# Recognizing a strand and its loops: a nanobody against an integron gene cassette protein

The site on this bacterial integron gene cassette protein poses a mixed chemical problem. Its strands and loops set acidic and basic side chains beside exposed backbone and small nonpolar patches. A binder must cover the nonpolar surface without leaving nearby polar groups unpaired. Here the binder is a nanobody, and every structure and outcome is computed, with nothing measured in a laboratory.

Target: MSQLHSIPFRPLGILKTVLESLGYQVTDCYEDLVFIEHNAFLLRMEEKGEEVSLFFNTESEPDKRAGITEALISAGNQHRLTISRLGTYRLTPNEGDNSLSLEFRENEM

Starting nanobody: QVQLVESGGGLVQAGGSLRLSCAASGFTVGSYFMAWYRQAPGKEREWVAAIWANSDDTKYADSVKGRFTISRDNAKNTVYLQMNSLKPEDTAVYYCYVITPNSYWGQGTQVTVSA

Predicted structure:
Amino acid sequence: MSQLHSIPFRPLGILKTVLESLGYQVTDCYEDLVFIEHNAFLLRMEEKGEEVSLFFNTESEPDKRAGITEALISAGNQHRLTISRLGTYRLTPNEGDNSLSLEFRENEM
Amino acid sequence: QVQLVESGGGLVQAGGSLRLSCAASGFTVGSYFMAWYRQAPGKEREWVAAIWANSDDTKYADSVKGRFTISRDNAKNTVYLQMNSLKPEDTAVYYCYVITPNSYWGQGTQVTVSA
Repeated sequence: MSQLHSIPFRPLGILKTVLESLGYQVTDCYEDLVFIEHNAFLLRMEEKGEEVSLFFNTESEPDKRAGITEALISAGNQHRLTISRLGTYRLTPNEGDNSLSLEFRENEM
Repeated sequence: QVQLVESGGGLVQAGGSLRLSCAASGFTVGSYFMAWYRQAPGKEREWVAAIWANSDDTKYADSVKGRFTISRDNAKNTVYLQMNSLKPEDTAVYYCYVITPNSYWGQGTQVTVSA
């Protein structure tokens, strides 16, 4: 039985297609998080496969965020994904090793 | 093309001070997250201090808080680490770090604190 309108859990393949159509290269995926080259933003794949949250790097240019958001929402809709801008994130060094943690701030901008 | 060159290391007695410099080329220091790390003999490299671009927020590892200060001079494209009240435990090679899209490390500068 065909499921032509079903979006799978954590639809990385679909999301990668969306990102590449806008010129973004996926560099890494860790659990629910999708990272792109230049680290201007990241995407979080939510529990419902069609839902994706957008977080801007606090280091990214504020003036470009609205245009990027509009482009992502439009391209996502063409693939039945709902992309929502939820906030920002910052890379933070961890004590005791070389690793970095993500610090999220929701409901910002 | 990105290059980080540390300087200012040396031998100093406990309780003394040193200022490390990280001269950058190929990018603008004010536009990117930058940090200092250190590696003591036989230990893993560990984070020491960080400075963020837009907010000038700073953060420090607990072991150096109150003694070390990270800062930058955008006109000289240079990041600094002022190290005060130095202890023998601060003996390490100190590295400057930036992430632009990729991670870049300097060559390191040796700091040796004698008792």

Numbering is sequential along each chain rather than by an antibody convention. Each trial mutates the nanobody and is compared with the baseline, the best design so far.

## Trial 1: proline in place of Ser31

The Pro31 variant is predicted to bind more weakly than the baseline. Ser31, in CDR1, only grazes the target's Glu59, and the variant has no reliable pose. With so little contact to lose, the likelier cost is proline's constraint on the loop backbone.

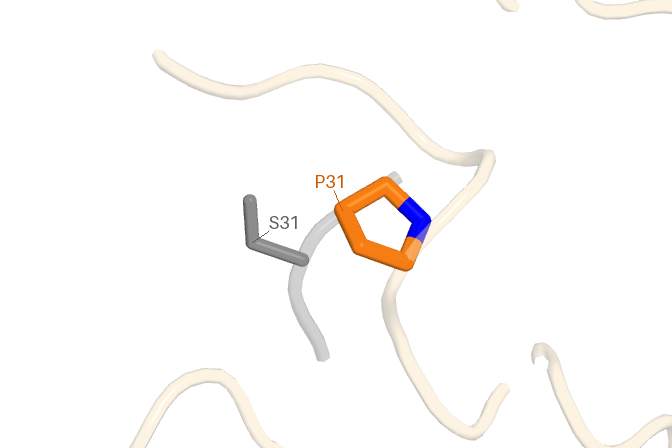
Proline (orange) in place of Ser31 (gray), with no target residue (blue in these close-ups) near enough to be drawn. In every panel, a dashed line is a polar contact in that particular model; the text follows the consensus of the predictions, so the two can differ.

## Trial 2: tyrosine in place of both Phe33 and Trp52

Modelled binding with these two tyrosines is likely worse than the baseline's. Phe33 in CDR1 and Trp52 in CDR2 both rest on the target's Pro93. Trp52 also lies against target Glu59 and Arg90 and hydrogen-bonds to the backbone of Leu91. The variant cannot be placed confidently, so either the added hydroxyl at 33 or the smaller ring at 52 could be responsible.

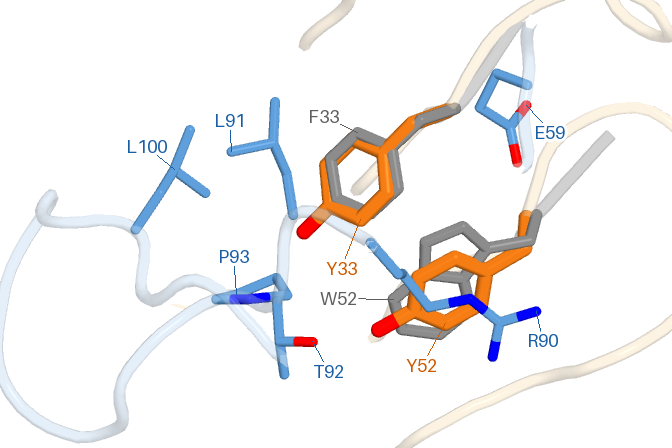
Tyrosine in place of Phe33 and Trp52, overlaid on the baseline pose near target Glu59, Arg90, Leu91 and Pro93.

## Trial 3: leucine in place of Ala50, phenylalanine in place of Trp52

Calculations indicate that this pair disfavors complex formation. Ala50, in CDR2, also sits against the target's Pro93, where leucine may be too bulky. Phenylalanine lacks the indole NH that can donate to the target's Leu91 backbone. No dependable pose emerges to distinguish these explanations.

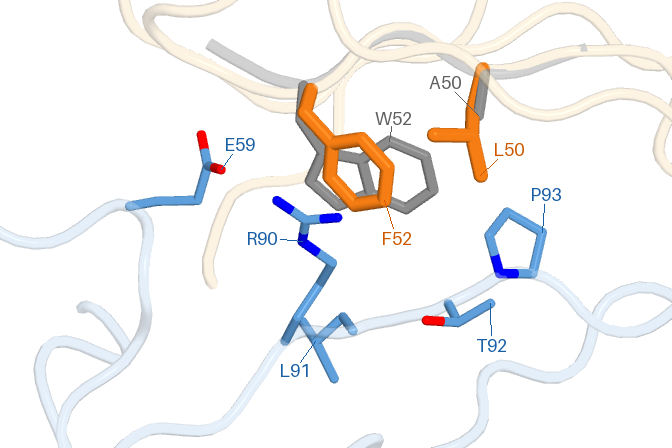
Leucine in place of Ala50 and phenylalanine in place of Trp52, overlaid on the baseline pose near target Arg90, Leu91 and Pro93.

## Trial 4: asparagine in place of Tyr32, threonine in place of Asp57

With these mutations applied, predicted binding is reduced. Tyr32, in CDR1, merely brushes the target's Glu59, whereas Asp57, in CDR2, forms a salt bridge with target Arg90. The new pose is uncertain, but neutral threonine cannot supply that charge, making it the more obvious suspect.

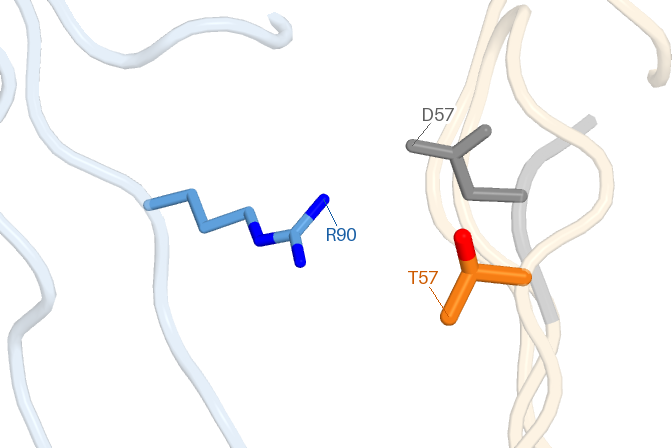
Threonine in place of Asp57, beside target Arg90.

## Trial 5: arginine in place of Ser31

Consider arginine at this position: predicted affinity is neither raised nor lowered. Serine's faint contact with the target's Glu59 gives way to no steady contact at all. An opposite charge nearby evidently does not guarantee a salt bridge, and the baseline keeps serine.

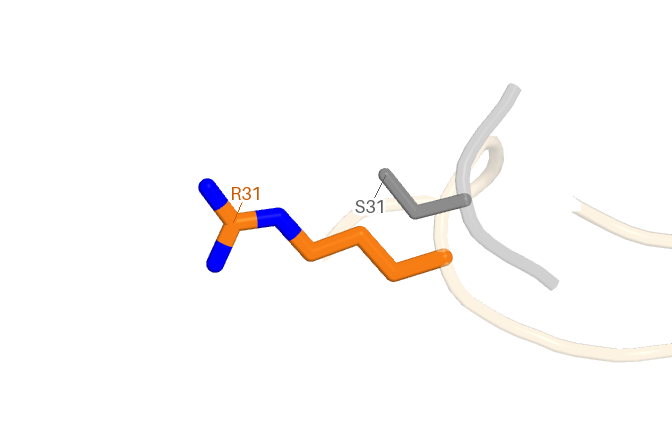
Arginine in place of Ser31, with no target residue close enough to appear.

## Trial 6: tryptophan in place of Asp57, serine in place of Lys59

This variant is expected to bind less tightly than the baseline. Tryptophan removes the charge paired with the target's Arg90, while serine shortens a CDR2 side chain that scarcely reaches target Thr92. Without a credible pose, there is no sign that aromatic bulk can replace the salt bridge.

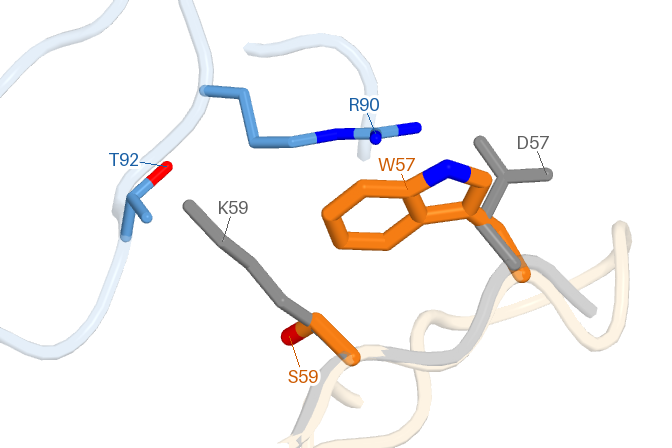
Tryptophan in place of Asp57 and serine in place of Lys59, overlaid on the baseline pose near target Arg90 and Thr92.

## Trial 7: glutamate in place of Asp57, glutamine in place of Pro101

Computed binding for this variant is on par with the baseline's. Glu57 preserves the salt bridge to the target's Arg90. In CDR3, Pro101 only skims target His38 and Asn39, whereas Gln101 lies against His38 and hydrogen-bonds to it. The nanobody's Phe33 and Ile99 also gain packing on target Glu59 and Asn39, respectively. The added contacts bring no clear benefit, and neither mutation is kept.

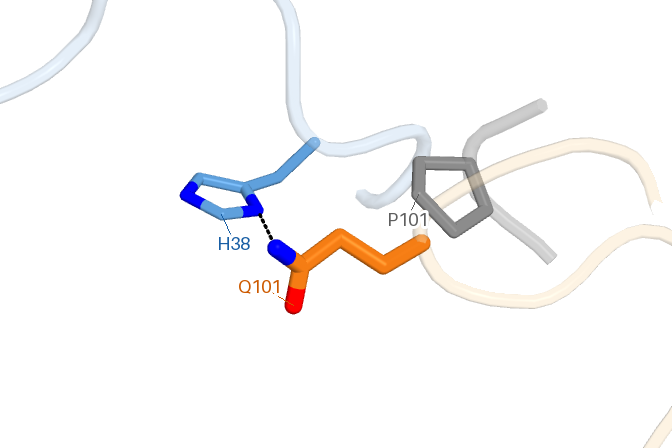
Glutamine in place of Pro101, beside target His38.

## Trial 8: tyrosine in place of Phe33, proline in place of Ala53

This pair likely worsens the modelled interaction. Ala53, in CDR2, hydrogen-bonds to the target's Glu59 through its backbone, and proline has no amide hydrogen to donate. Tyrosine again adds a polar group to the ring covering target Pro93. Either could explain the result, and the pose is unresolved.

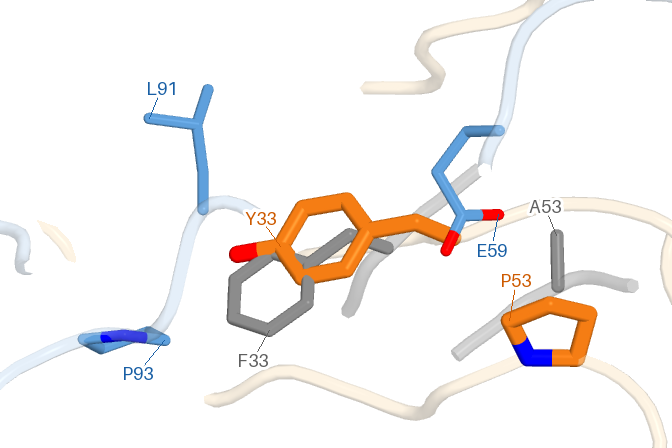
Tyrosine in place of Phe33 and proline in place of Ala53, near target Glu59, Leu91 and Pro93.

## Trial 9: threonine in place of Ser55, isoleucine in place of Asp57

The calculations suggest that these mutations hinder association. Both CDR2 residues engage the target's Arg90, Ser55 by a hydrogen bond and Asp57 by its salt bridge. Threonine retains a hydroxyl, but isoleucine offers the arginine only hydrocarbon, which may be why no convincing pose is found.

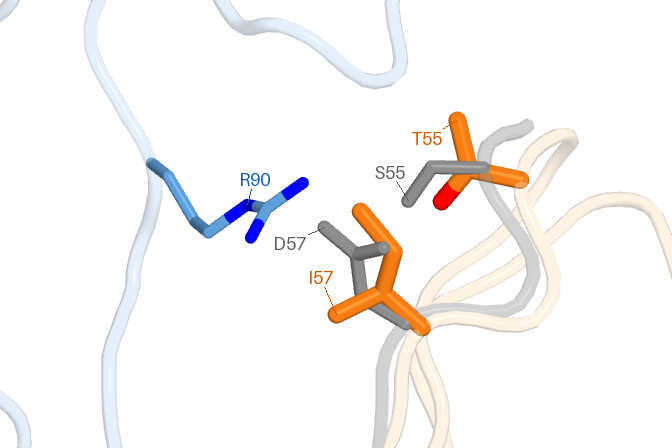
Threonine in place of Ser55 and isoleucine in place of Asp57, overlaid on the baseline pose near target Arg90.

## Trial 10: aspartate in place of Trp52, histidine in place of Ala53

With both changes made, modelled binding is diminished. Aspartate gives up the broad ring covering the target's Arg90 and Pro93 and brings negative charge toward target Glu59. Histidine adds bulk where Ala53's backbone meets that same glutamate. The variant's placement is unreliable, so these costs remain inferences.

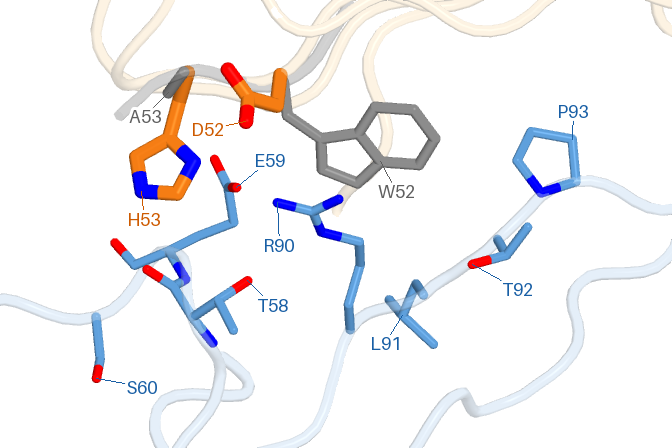
Aspartate in place of Trp52 and histidine in place of Ala53, overlaid on the baseline pose near target Glu59, Arg90 and Pro93.

## Trial 11: glutamate in place of Asp57, isoleucine in place of Lys59

Relative to the baseline, this pair lowers predicted affinity and leaves the pose in doubt. Glu57 can reach the target's Arg90, as trial 7 shows, so suspicion falls on Ile59 or on the combination. Lys59's marginal contact with target Thr92 does not explain the loss.

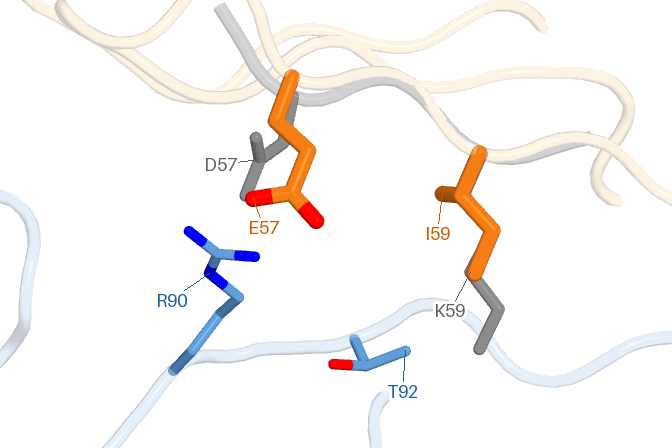
Glutamate in place of Asp57 and isoleucine in place of Lys59, overlaid on the baseline pose near target Arg90 and Thr92.

## Trial 12: glutamine in place of Ser31, arginine in place of Tyr97

This variant is expected to bind more tightly than the baseline. Gln31, like serine, only grazes the target's Glu59. At the base of CDR3, Tyr97 hardly meets target Leu100, but Arg97 packs against it and hydrogen-bonds to the backbone of target Asn98. Arginine's long aliphatic stem and polar tip suit this mixed surface.

The nanobody's Arg45 also gains a backbone-to-backbone hydrogen bond with Asn98, while its Ala53 and Ile99 settle against Glu59 and Leu100, respectively. The contacts point toward Arg97, although it is not tested alone. Both mutations enter the baseline.

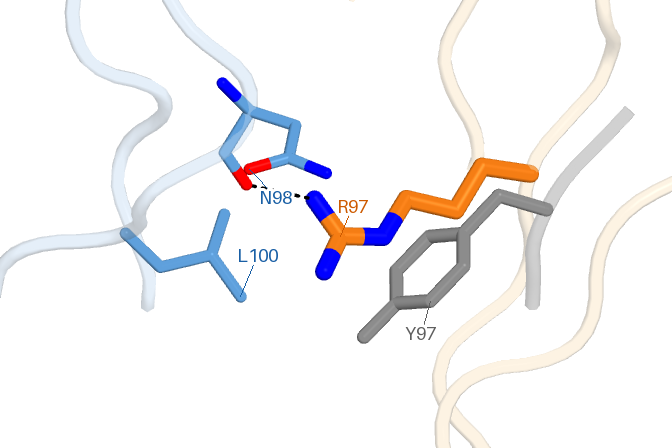
Arginine in place of Tyr97, beside target Asn98 and Leu100.

## Trial 13: glutamate in place of Trp52, serine in place of Arg97

Predicted binding here is far weaker than the baseline's, with no trustworthy pose. Glutamate cannot reproduce tryptophan's cover of the target's Arg90 and Pro93 or its hydrogen bond to Leu91. Serine is probably too short to span target Asn98 and Leu100. Two anchors are thus disturbed at once.

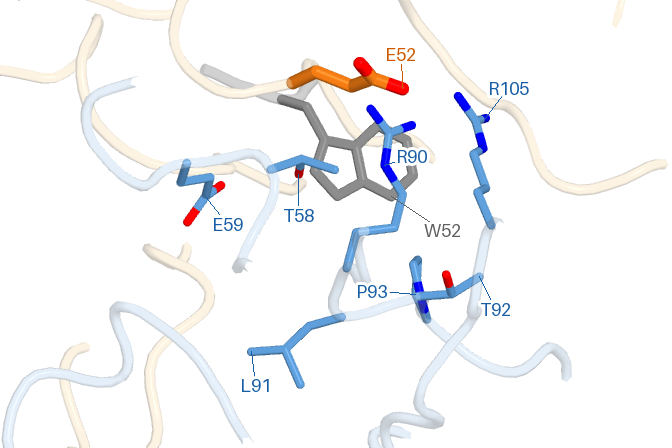
Glutamate in place of Trp52, overlaid on the baseline pose near target Glu59, Arg90, Leu91 and Pro93.

## Trial 14: serine in place of Tyr32, arginine in place of Phe33

The modelled interaction is likely much worse with this pair. Tyr32 still contributes little contact, but Phe33 now covers the target's Pro93 and Leu100, and its backbone hydrogen-bonds to target Glu59. Forcing a charge onto that nonpolar patch is a plausible cause, though no firm pose confirms it.

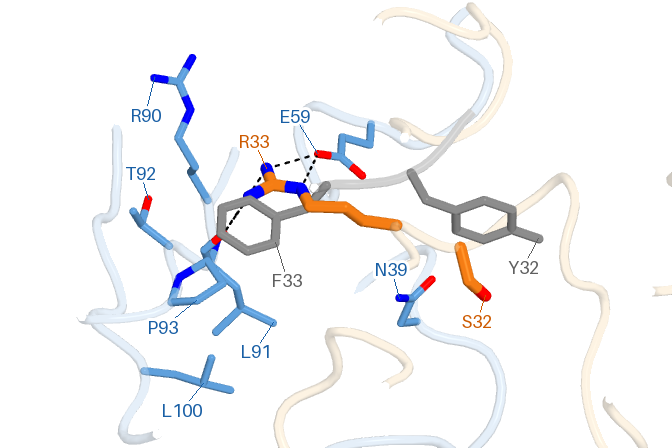
Serine in place of Tyr32 and arginine in place of Phe33, near target Glu59, Pro93 and Leu100.

## Trial 15: glutamate in place of Asn54

Calculations indicate that this mutation is neutral toward complex formation. Asn54, in CDR2, initially hydrogen-bonds to the backbone of the target's Thr58, but in the current baseline it only brushes that residue. Glu54 grazes target Thr58 and Glu59, and the nanobody's Ala53 loses its packing on Glu59. The position appears peripheral, and asparagine stays.

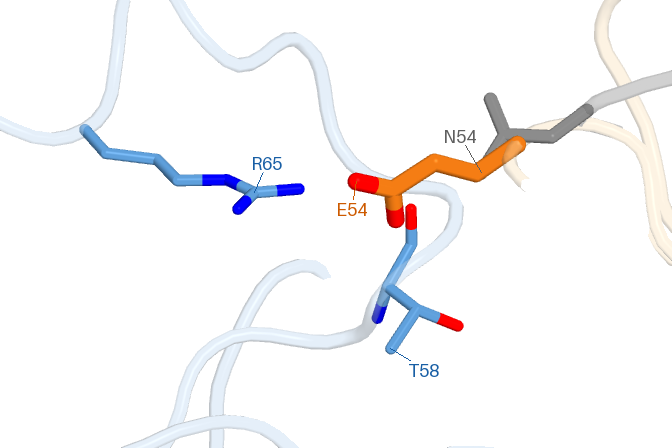
Glutamate in place of Asn54, near target Thr58 and Arg65.

## Trial 16: lysine in place of Ala50, asparagine in place of Asp57

With this pair applied, predicted binding falls sharply and the pose becomes uncertain. Lysine puts a long, charged side chain where a methyl group meets the target's Pro93. Asparagine keeps aspartate's shape but loses the charge that pairs with target Arg90. Both plausibly contribute.

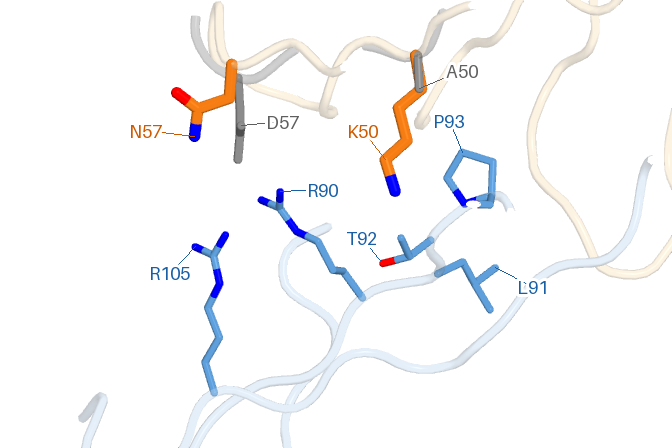
Lysine in place of Ala50 and asparagine in place of Asp57, overlaid on the baseline pose near target Arg90 and Pro93.

## Trial 17: lysine in place of Tyr32, glutamate in place of Pro101

Relative to the baseline, these mutations raise predicted affinity. Lys32 turns a glancing contact with the target's Glu59 into a salt bridge. Glu101 exchanges proline's faint contact with target Asn39 for packing and hydrogen bonding at His38. The nanobody's Trp52 also gains contact with target Thr92, although its Ala53 loses packing on Glu59 and its Lys59 comes near the like-charged Arg90.

Glutamine at 101 makes similar contacts in trial 7 without a net gain, hinting that the new charges matter, but neither mutation is isolated. Both are carried forward.

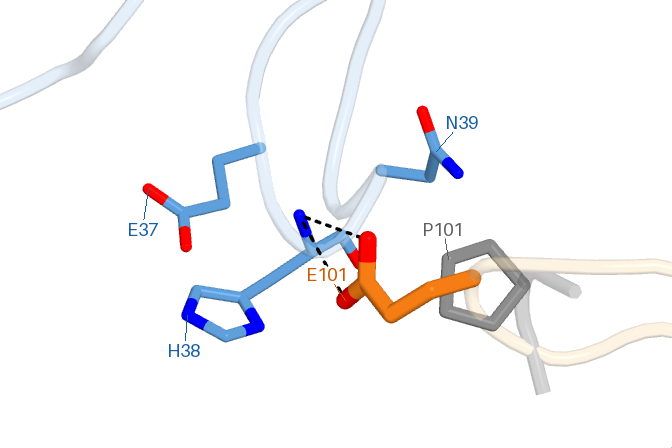
Glutamate in place of Pro101, near target Glu37, His38 and Asn39.

## Trial 18: lysine in place of Phe33, methionine in place of Ile99

This variant is expected to bind far less tightly than the baseline, and it finds no secure pose. Lysine, like arginine earlier, replaces the ring on the target's Pro93 and Leu100 with a charge. Methionine is a milder change to the CDR3 residue lying against target Leu91 and Leu100, so Lys33 is the likelier cause.

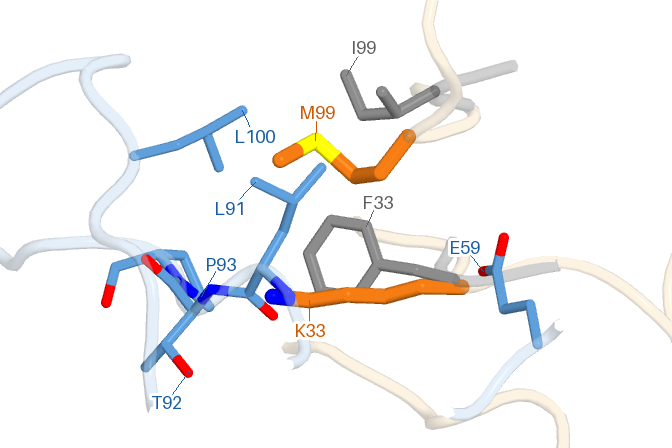
Lysine in place of Phe33 and methionine in place of Ile99, overlaid on the baseline pose near target Leu91, Pro93 and Leu100.

## Trial 19: asparagine in place of Ile99

Computed binding of the Asn99 variant is stronger than the baseline's. Isoleucine contacts the target's Leu91 and Leu100, whereas asparagine retains only Leu91 and shows no new hydrogen bond to the target. The gain belongs to this single mutation, but the contacts do not explain it. Asn99 is kept.

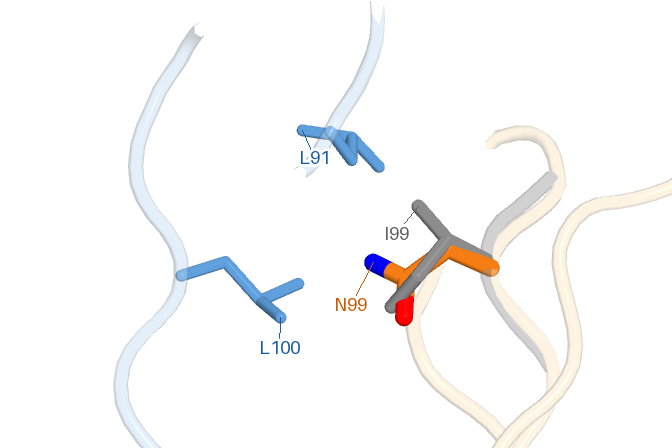
Asparagine in place of Ile99, beside target Leu91 and Leu100.

## The resulting design

The best design overall carries Gln31, Lys32, Arg97, Asn99 and Glu101. It is predicted to bind far better than the starting nanobody, though its modelled interface is only moderately confident.

Final nanobody: QVQLVESGGGLVQAGGSLRLSCAASGFTVGQKFMAWYRQAPGKEREWVAAIWANSDDTKYADSVKGRFTISRDNAKNTVYLQMNSLKPEDTAVYYCRVNTENSYWGQGTQVTVSA

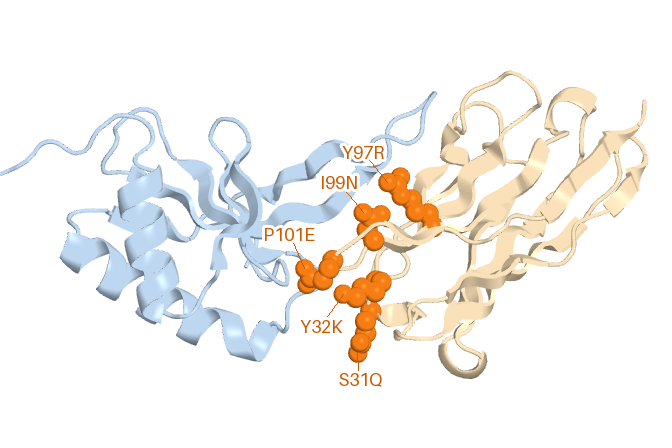
The whole final complex, with the target pale blue, the nanobody pale orange and side chains that differ from the start as orange spheres.

## What this target wants from a binder

The predictions favor a nonpolar core around the target's Pro93, formed by the nanobody's Phe33, small Ala50, Trp52 and framework Trp47. Trp52 also supplies a hydrogen bond to the target's Leu91 backbone. Every variant altering position 33, 50 or 52 fares worse, although each carries a second mutation.

Around this core, they favor matched polar partners: an acid at 57 for target Arg90, lysine at 32 for target Glu59, and glutamate at 101 for target His38. Arginine at 97 bridges target Asn98 and Leu100, while the framework's Arg45 and Trp47 pair backbone to backbone with the target loop at Asn98 and Asp97. At 99, asparagine is preferred to isoleucine despite the neighboring leucines. Positions 31 and 54 appear more permissive.

The predictions argue against charge or added bulk in the core, smaller replacements for Trp52, a neutral residue at 57, and proline at 31 and possibly 53. Like charges remain close where the nanobody's Glu44, Lys59 and Asp62 approach target Asp97, Arg90 and Glu95, respectively, but no trial shows that removing them helps.